Biochemist: The target is a DUF4136 domain-containing protein from Reyranella sp., possibly just one domain of it.

Target sequence: MIGSAAGCSAPVGIEASNRDASYQKKITRVLVTVSIRSPDLSPTQNEGFVRAAEIRQSLTAAWGPSGVAVEVIDLAAGQSAGAAVASFAPQQILSLTLQAYQLYRYVVDAYTVDASLLDVATNRRVWRTTVQFRGLVESGRIRHSGLGGAISHQNDADDLAQALTAKLKTDGLL

The starting minibinder: MYMYVRYNPEHGIIIAEWVDDDGDSFEIGLRIDEYNDDVTEDFVSRILKQFELVYSEVEKLSEYRLKYKIQRLADVL

A model of the two together, with the target as the first chain:
Amino acid sequence: MIGSAAGCSAPVGIEASNRDASYQKKITRVLVTVSIRSPDLSPTQNEGFVRAAEIRQSLTAAWGPSGVAVEVIDLAAGQSAGAAVASFAPQQILSLTLQAYQLYRYVVDAYTVDASLLDVATNRRVWRTTVQFRGLVESGRIRHSGLGGAISHQNDADDLAQALTAKLKTDGLL
Amino acid sequence: MYMYVRYNPEHGIIIAEWVDDDGDSFEIGLRIDEYNDDVTEDFVSRILKQFELVYSEVEKLSEYRLKYKIQRLADVL
Repeated sequence: MIGSAAGCSAPVGIEASNRDASYQKKITRVLVTVSIRSPDLSPTQNEGFVRAAEIRQSLTAAWGPSGVAVEVIDLAAGQSAGAAVASFAPQQILSLTLQAYQLYRYVVDAYTVDASLLDVATNRRVWRTTVQFRGLVESGRIRHSGLGGAISHQNDADDLAQALTAKLKTDGLL
Repeated sequence: MYMYVRYNPEHGIIIAEWVDDDGDSFEIGLRIDEYNDDVTEDFVSRILKQFELVYSEVEKLSEYRLKYKIQRLADVL
């Protein structure tokens, strides 16, 4: 079935950013909102996506040593981040939202996530990119059990954190 | 092989699904809510028509290339 060498492409990639070149504030206090799910998929199918708890662990590990205050929340459909914004008082909000998914044999195999940075003081989007979670054929990454049960996506979360960190540093925001 | 393409305006998503002759099922979902907050039937019809045109050639495309074609069609609108 898999005809190529394992791991031909990295399981998580990140596109070139679209940014406000005049925005020069470093990220020091950021609220990350995670909305990586689809209401058009079953709860079991949605277990194929990386979770807020896994992302929290990875971003805290990646950014905490640099003194970046990070809060990560899971946003359900229709839920507002207002309470978390009020209590945490972030300078920026990084929104991670499911953009597209691909199912193979009814389970999540590959997907993309919109990563969008909002400056709270001006309420303006200042940085945006797309994160690619490549599937089994392209990258060797497995995102489902053979029985449809949930599996850990911590490797995807770690790769996401690494990709975001590198891109944000390149763009002068970390 | 049969393909079904639908649009869910409540969620702002276009979904294409099909089952090949071997019985393997595929589904692609594409969010389009950034292109038209007040989506009309004419807009939806144009997107679905473009999606059907892309699908007629999809057997020769990797799943990777199909995602990019759908995204580019949404970007035009």

Where is the site?

Structural biologist: It covers the target's L98 to Y104 strand, loop residues R105 and Y106, and the S38 to L41 loop. The binder's third strand pairs with the target's strand, backbone to backbone. Every structure here, like every gain, loss or tie, is a computed estimate rather than a measurement.

Biochemist: The first trial changes the binder by F26->I/E27->D/E63->H. What happens?

Structural biologist: On the pairing strand, F26 rests against target Y104, while E27 hydrogen-bonds to target Y101 and the L103 backbone. Loop residue E63 has no steady contact. The variant ranks worse, with no reliable docking. Smaller side chains may fall short of the tyrosines.

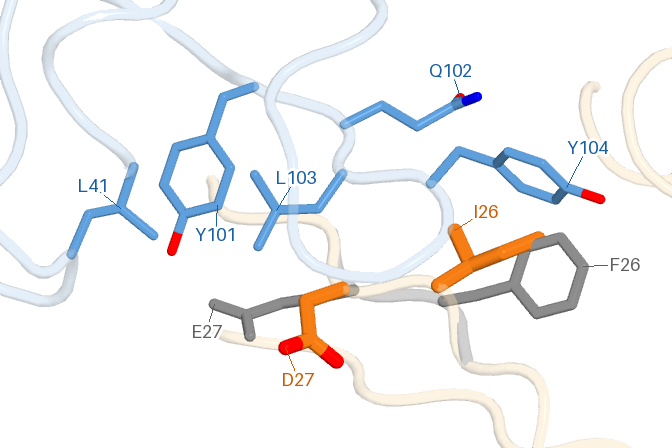
E27->D and F26->I near target Y101, L103 and Y104, with old side chains gray, new ones orange and target residues blue. Dashes in these pictures mark polar contacts in a single prediction; a bond that most other predictions lack is treated as absent in the text.

Biochemist: And D24->F/Q71->L?

Structural biologist: D24 hydrogen-bonds to target Y104 and forms a salt bridge with target R105; Q71 grazes target Q99. This ranks worse, and its placement is uncertain, so the contacts cannot say which change is responsible.

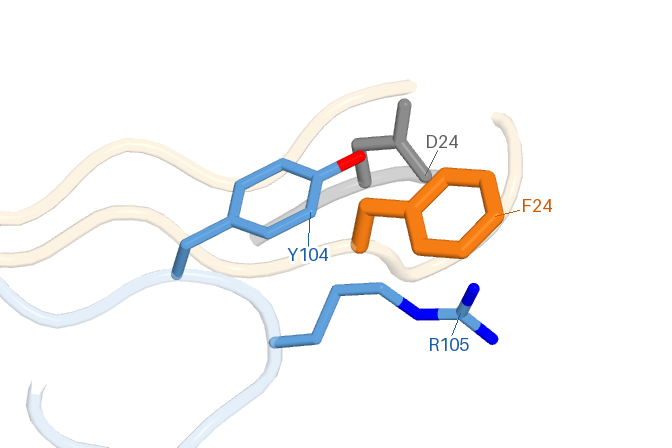
D24->F beside target Y104 and R105.

Biochemist: What about N8->D alone?

Structural biologist: N8, on the first strand, hydrogen-bonds to target D40. Aspartate ranks worse and yields no dependable pose, probably because the two carboxylates repel.

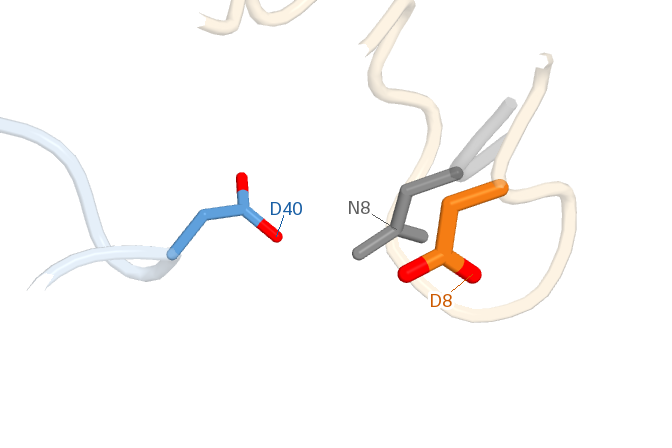
N8->D near target D40, overlaid on the earlier pose.

Biochemist: And N8->D/V19->I?

Structural biologist: N8 is that same partner of target D40, while V19, on the second strand, has no lasting contact. The pair ranks worse, again without a clear pose. Isoleucine evidently fails to offset the acid.

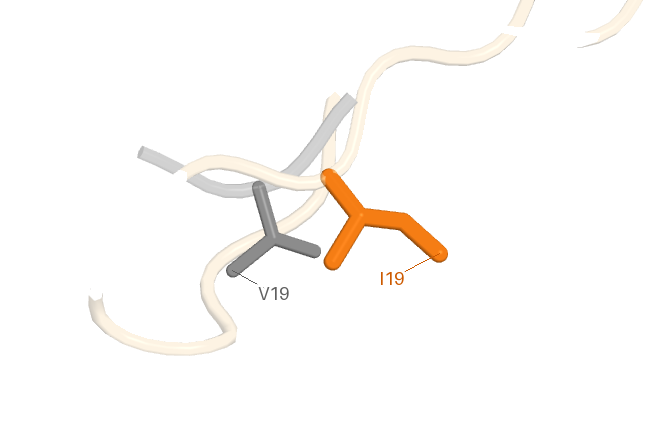
V19->I overlaid on the earlier pose, with no target residue close enough to draw.

Biochemist: How does N8->K/H11->V fare?

Structural biologist: Both original residues hydrogen-bond to target D40, and H11, in a loop, also touches target P39. The variant ranks far better and becomes the working design. K8 forms a salt bridge with D40, and V11 keeps only the P39 contact. The binder shifts: its Q50 gains a hydrogen bond to target Q102, its I13 and I15 lose contacts, and its E27 comes near D40's like charge. Charge pairing is a plausible cause, though the changes came together.

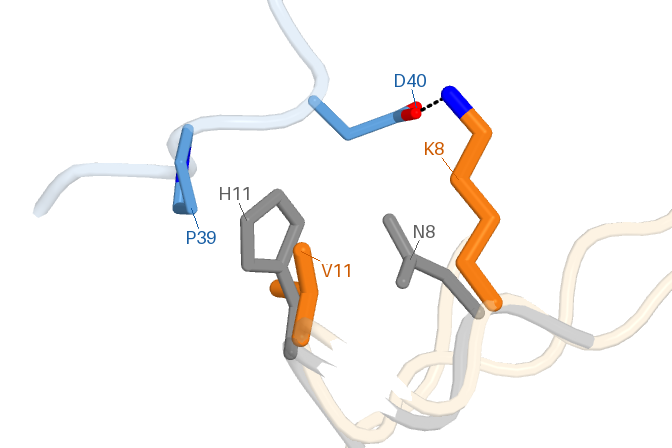
H11->V and N8->K beside target P39 and D40.

Biochemist: Next, D21->E/L30->E/R31->K?

Structural biologist: Loop residue D21 has no steady partner, L30 brushes target Q99 and A100, and R31 lies against Q99, sharing a backbone hydrogen bond. The result ranks better, so all three carry forward. E30 settles against A100, K31 keeps the backbone bond, and binder I15 regains target D40. The strand's end may fit more snugly, but no single change can be credited.

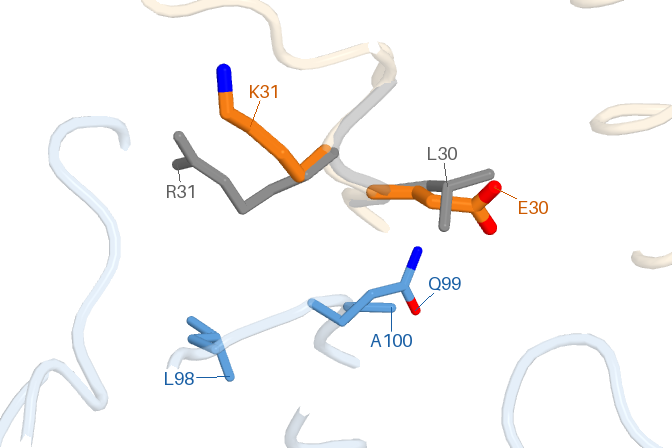
R31->K and L30->E along target L98, Q99 and A100.

Biochemist: What does V11->H do?

Structural biologist: V11 touches only target P39. Restoring histidine ranks better and joins the working design. It recovers the hydrogen bond to target D40, which valine's side chain cannot make. Binder I13 moves from P39 to D40, and binder E27 no longer crowds that acid. This suggests that lysine drove the earlier gain.

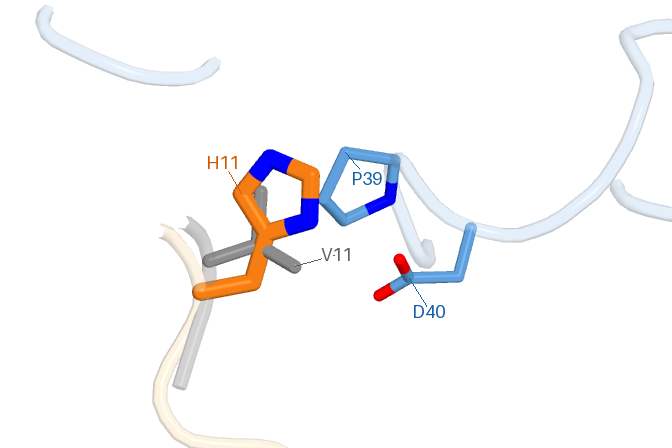
V11->H beside target P39 and D40.

Biochemist: And D24->I?

Structural biologist: D24 still has its hydrogen bond to target Y104 and salt bridge to target R105. The ranking is about level, and the working design keeps aspartate. Isoleucine lies against both residues, so nonpolar contact may make up for the lost polar bonds.

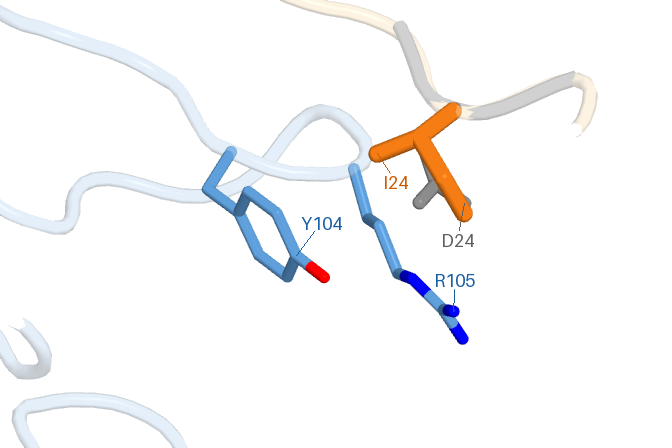
D24->I beside target Y104 and R105.

Biochemist: What of D24->W/F26->V/F51->S?

Structural biologist: D24 engages target Y104 and R105, F26 leans on Y104, and F51, in the helix, skims target Q102. Together the changes rank far worse. W24 and V26 keep those neighbours, while S51 has no steady contact, which explains little. Losing two phenylalanines might weaken the binder's own core.

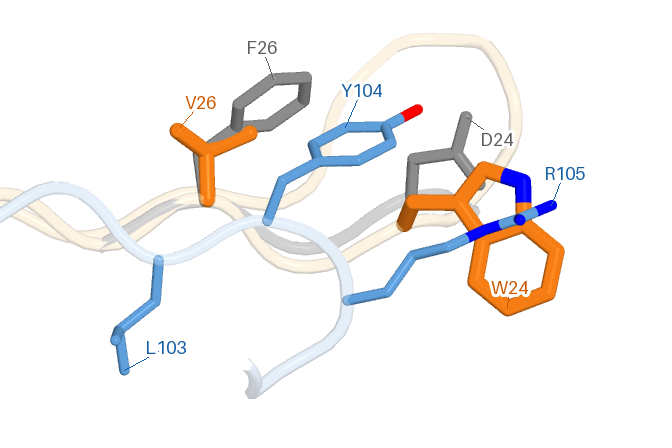
D24->W and F26->V near target L103, Y104 and R105.

Biochemist: How about K8->D/S25->P/E57->D?

Structural biologist: K8 pairs with target D40, S25 bonds to target R105's backbone and touches Y106, and E57 has no stable contact. This ranks far worse, with no trustworthy pose. Aspartate probably repels D40, and proline lacks the backbone NH used in strand pairing.

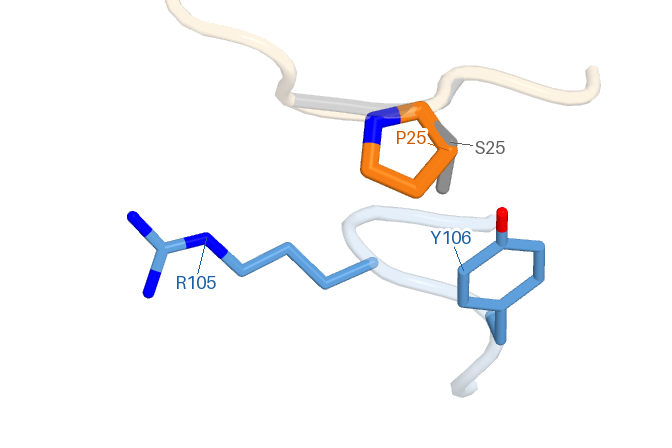
S25->P near target R105 and Y106, overlaid on the earlier pose.

Biochemist: And D24->F/S25->Y?

Structural biologist: These neighbours together cover target Y104, R105 and Y106. The aromatic pair ranks worse. Y25 preserves serine's contacts, and F24 touches Y104 and R105 without the polar bonds. Since isoleucine tolerates that loss, ring bulk at either position may be the trouble.

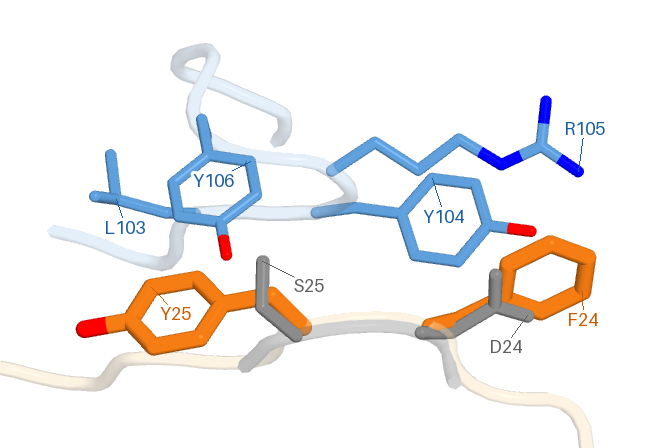
S25->Y and D24->F along target L103 to Y106.

Biochemist: What happens with I15->R?

Structural biologist: I15, on the second strand, sits against target D40. Arginine ranks worse. It only grazes D40 and target Y101, forming no salt bridge, and binder H11 and K31 lose some packing. A positive charge apparently helps only where its geometry suits D40.

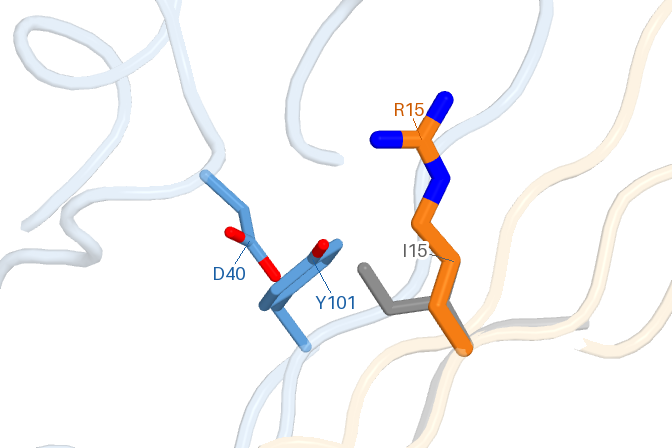
I15->R near target D40 and Y101.

Biochemist: Then K8->E/E27->D/E30->S?

Structural biologist: K8 supplies the salt bridge to target D40, E27 bonds to target Y101 and L103, and E30 meets target A100. The variant ranks far worse and cannot be placed reliably. Repulsion from D40 would fit the other acids at position 8, though both shortened side chains may contribute.

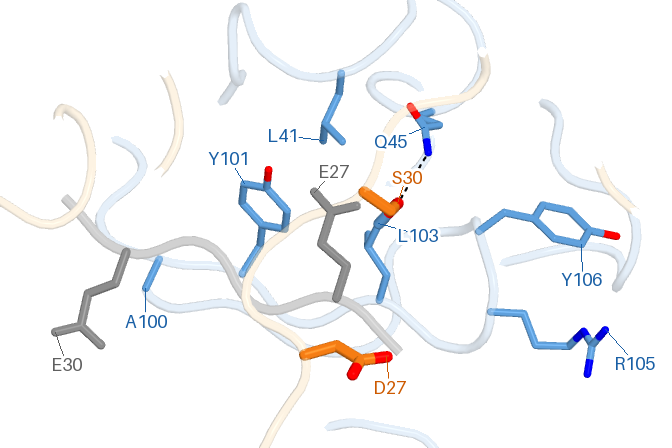
E27->D and E30->S near target A100, Y101 and L103.

Biochemist: And H11->A/G29->D?

Structural biologist: H11 contacts target P39 and D40, and G29 bonds to target Y101's backbone. This ranks far worse, leaving the pose unresolved. Alanine gives up a hydrogen bond, and a side chain replacing glycine may crowd the paired strands.

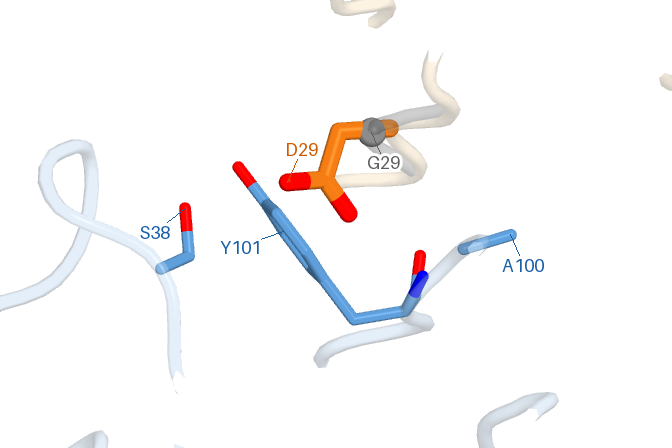
G29->D near target S38, A100 and Y101, overlaid on the earlier pose.

Biochemist: What about D24->Q/E27->A/E30->F?

Structural biologist: Along the pairing strand, D24 meets target Y104 and R105, E27 meets Y101 and L103, and E30 meets A100. The combination ranks far worse, with no convincing docking. Alanine cannot make E27's side-chain bond to Y101, one possible cause among several.

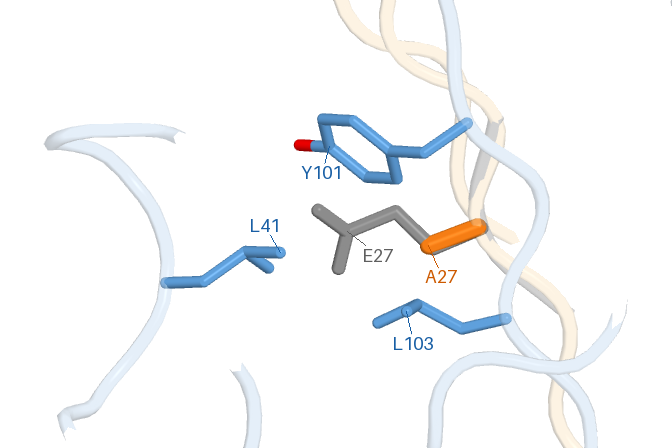
E27->A near target L41, Y101 and L103.

Biochemist: How does I13->L/K31->L do?

Structural biologist: I13, on the second strand, nestles against target D40 and Y101, while K31 touches target Q99 and bonds to it through the backbone. The leucines rank far worse, and no firm pose emerges. Isoleucine's branching may suit the strand better, but the cause is unclear.

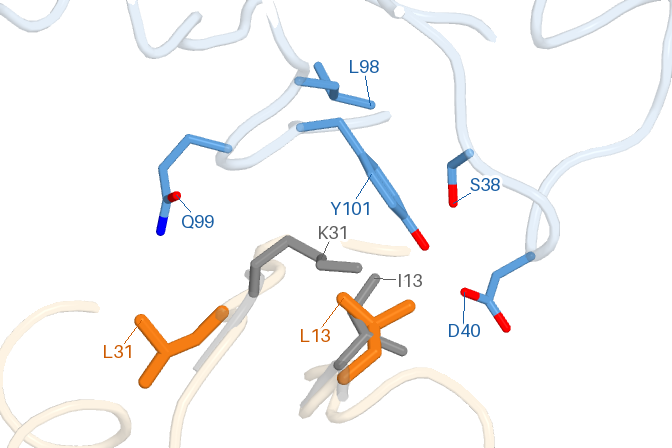
K31->L and I13->L near target D40, Q99 and Y101, overlaid on the earlier pose.

Biochemist: And I13->E/E52->H?

Structural biologist: I13 contacts target D40 and Y101, whereas loop residue E52 has no steady partner. The pair ranks worse. E13 hydrogen-bonds to target S38 but brings negative charge close to D40, and binder K8 loses packing there. H52 makes no lasting contact. Repulsion probably outweighs the new bond.

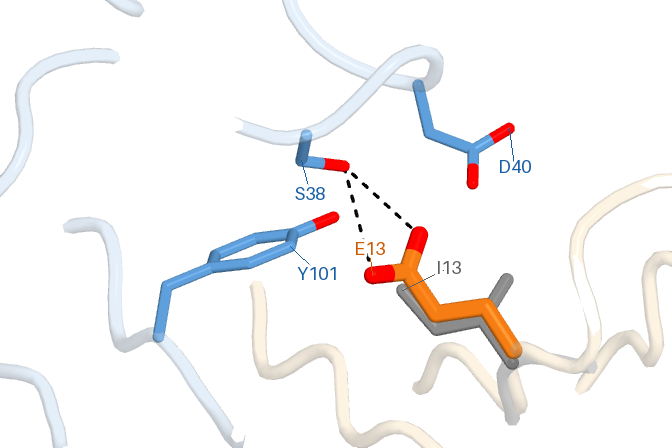
I13->E near target S38, D40 and Y101.

Biochemist: Which design is best overall?

Structural biologist: The working design carrying N8->K/D21->E/L30->E/R31->K, with H11 restored. It ranks far better than the start, and its interface is predicted with confidence.

Final sequence: MYMYVRYKPEHGIIIAEWVDEDGDSFEIGEKIDEYNDDVTEDFVSRILKQFELVYSEVEKLSEYRLKYKIQRLADVL

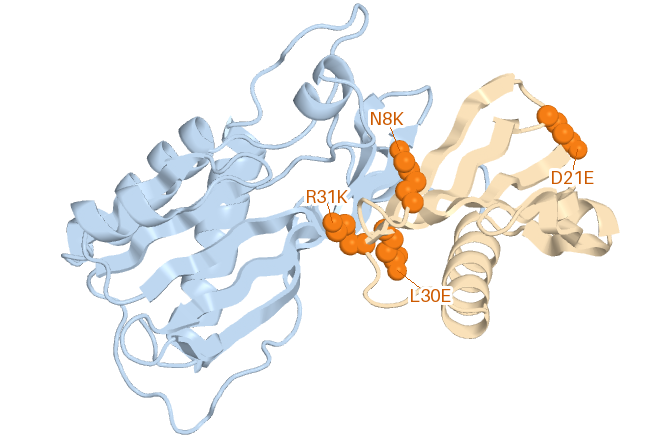
The final complex, with the target pale blue, the binder pale orange and side chains that differ from the start as orange spheres.

Biochemist: So what does this target want from a binder?

Structural biologist: The predictions favor complementing target D40 with lysine at binder position 8, hydrogen-bonding histidine at 11, and isoleucines at 13 and 15. They also favor an unbroken binder strand from 24 to 31, paired with target Q99 to R105. That strand keeps a small serine at 25, phenylalanine against target Y104 at 26, glutamate reaching target Y101 at 27, and glycine at 29, with E30 and K31 at its end. These preferences are less certain, because they come from combined changes. Position 24 accepts aspartate or isoleucine.

For predicted binding, avoid acids near target D40, especially at binder position 8, and arginine at 15. Be wary too of proline in the pairing strand, large rings at 24 and 25, and shorter side chains at 26 and 27.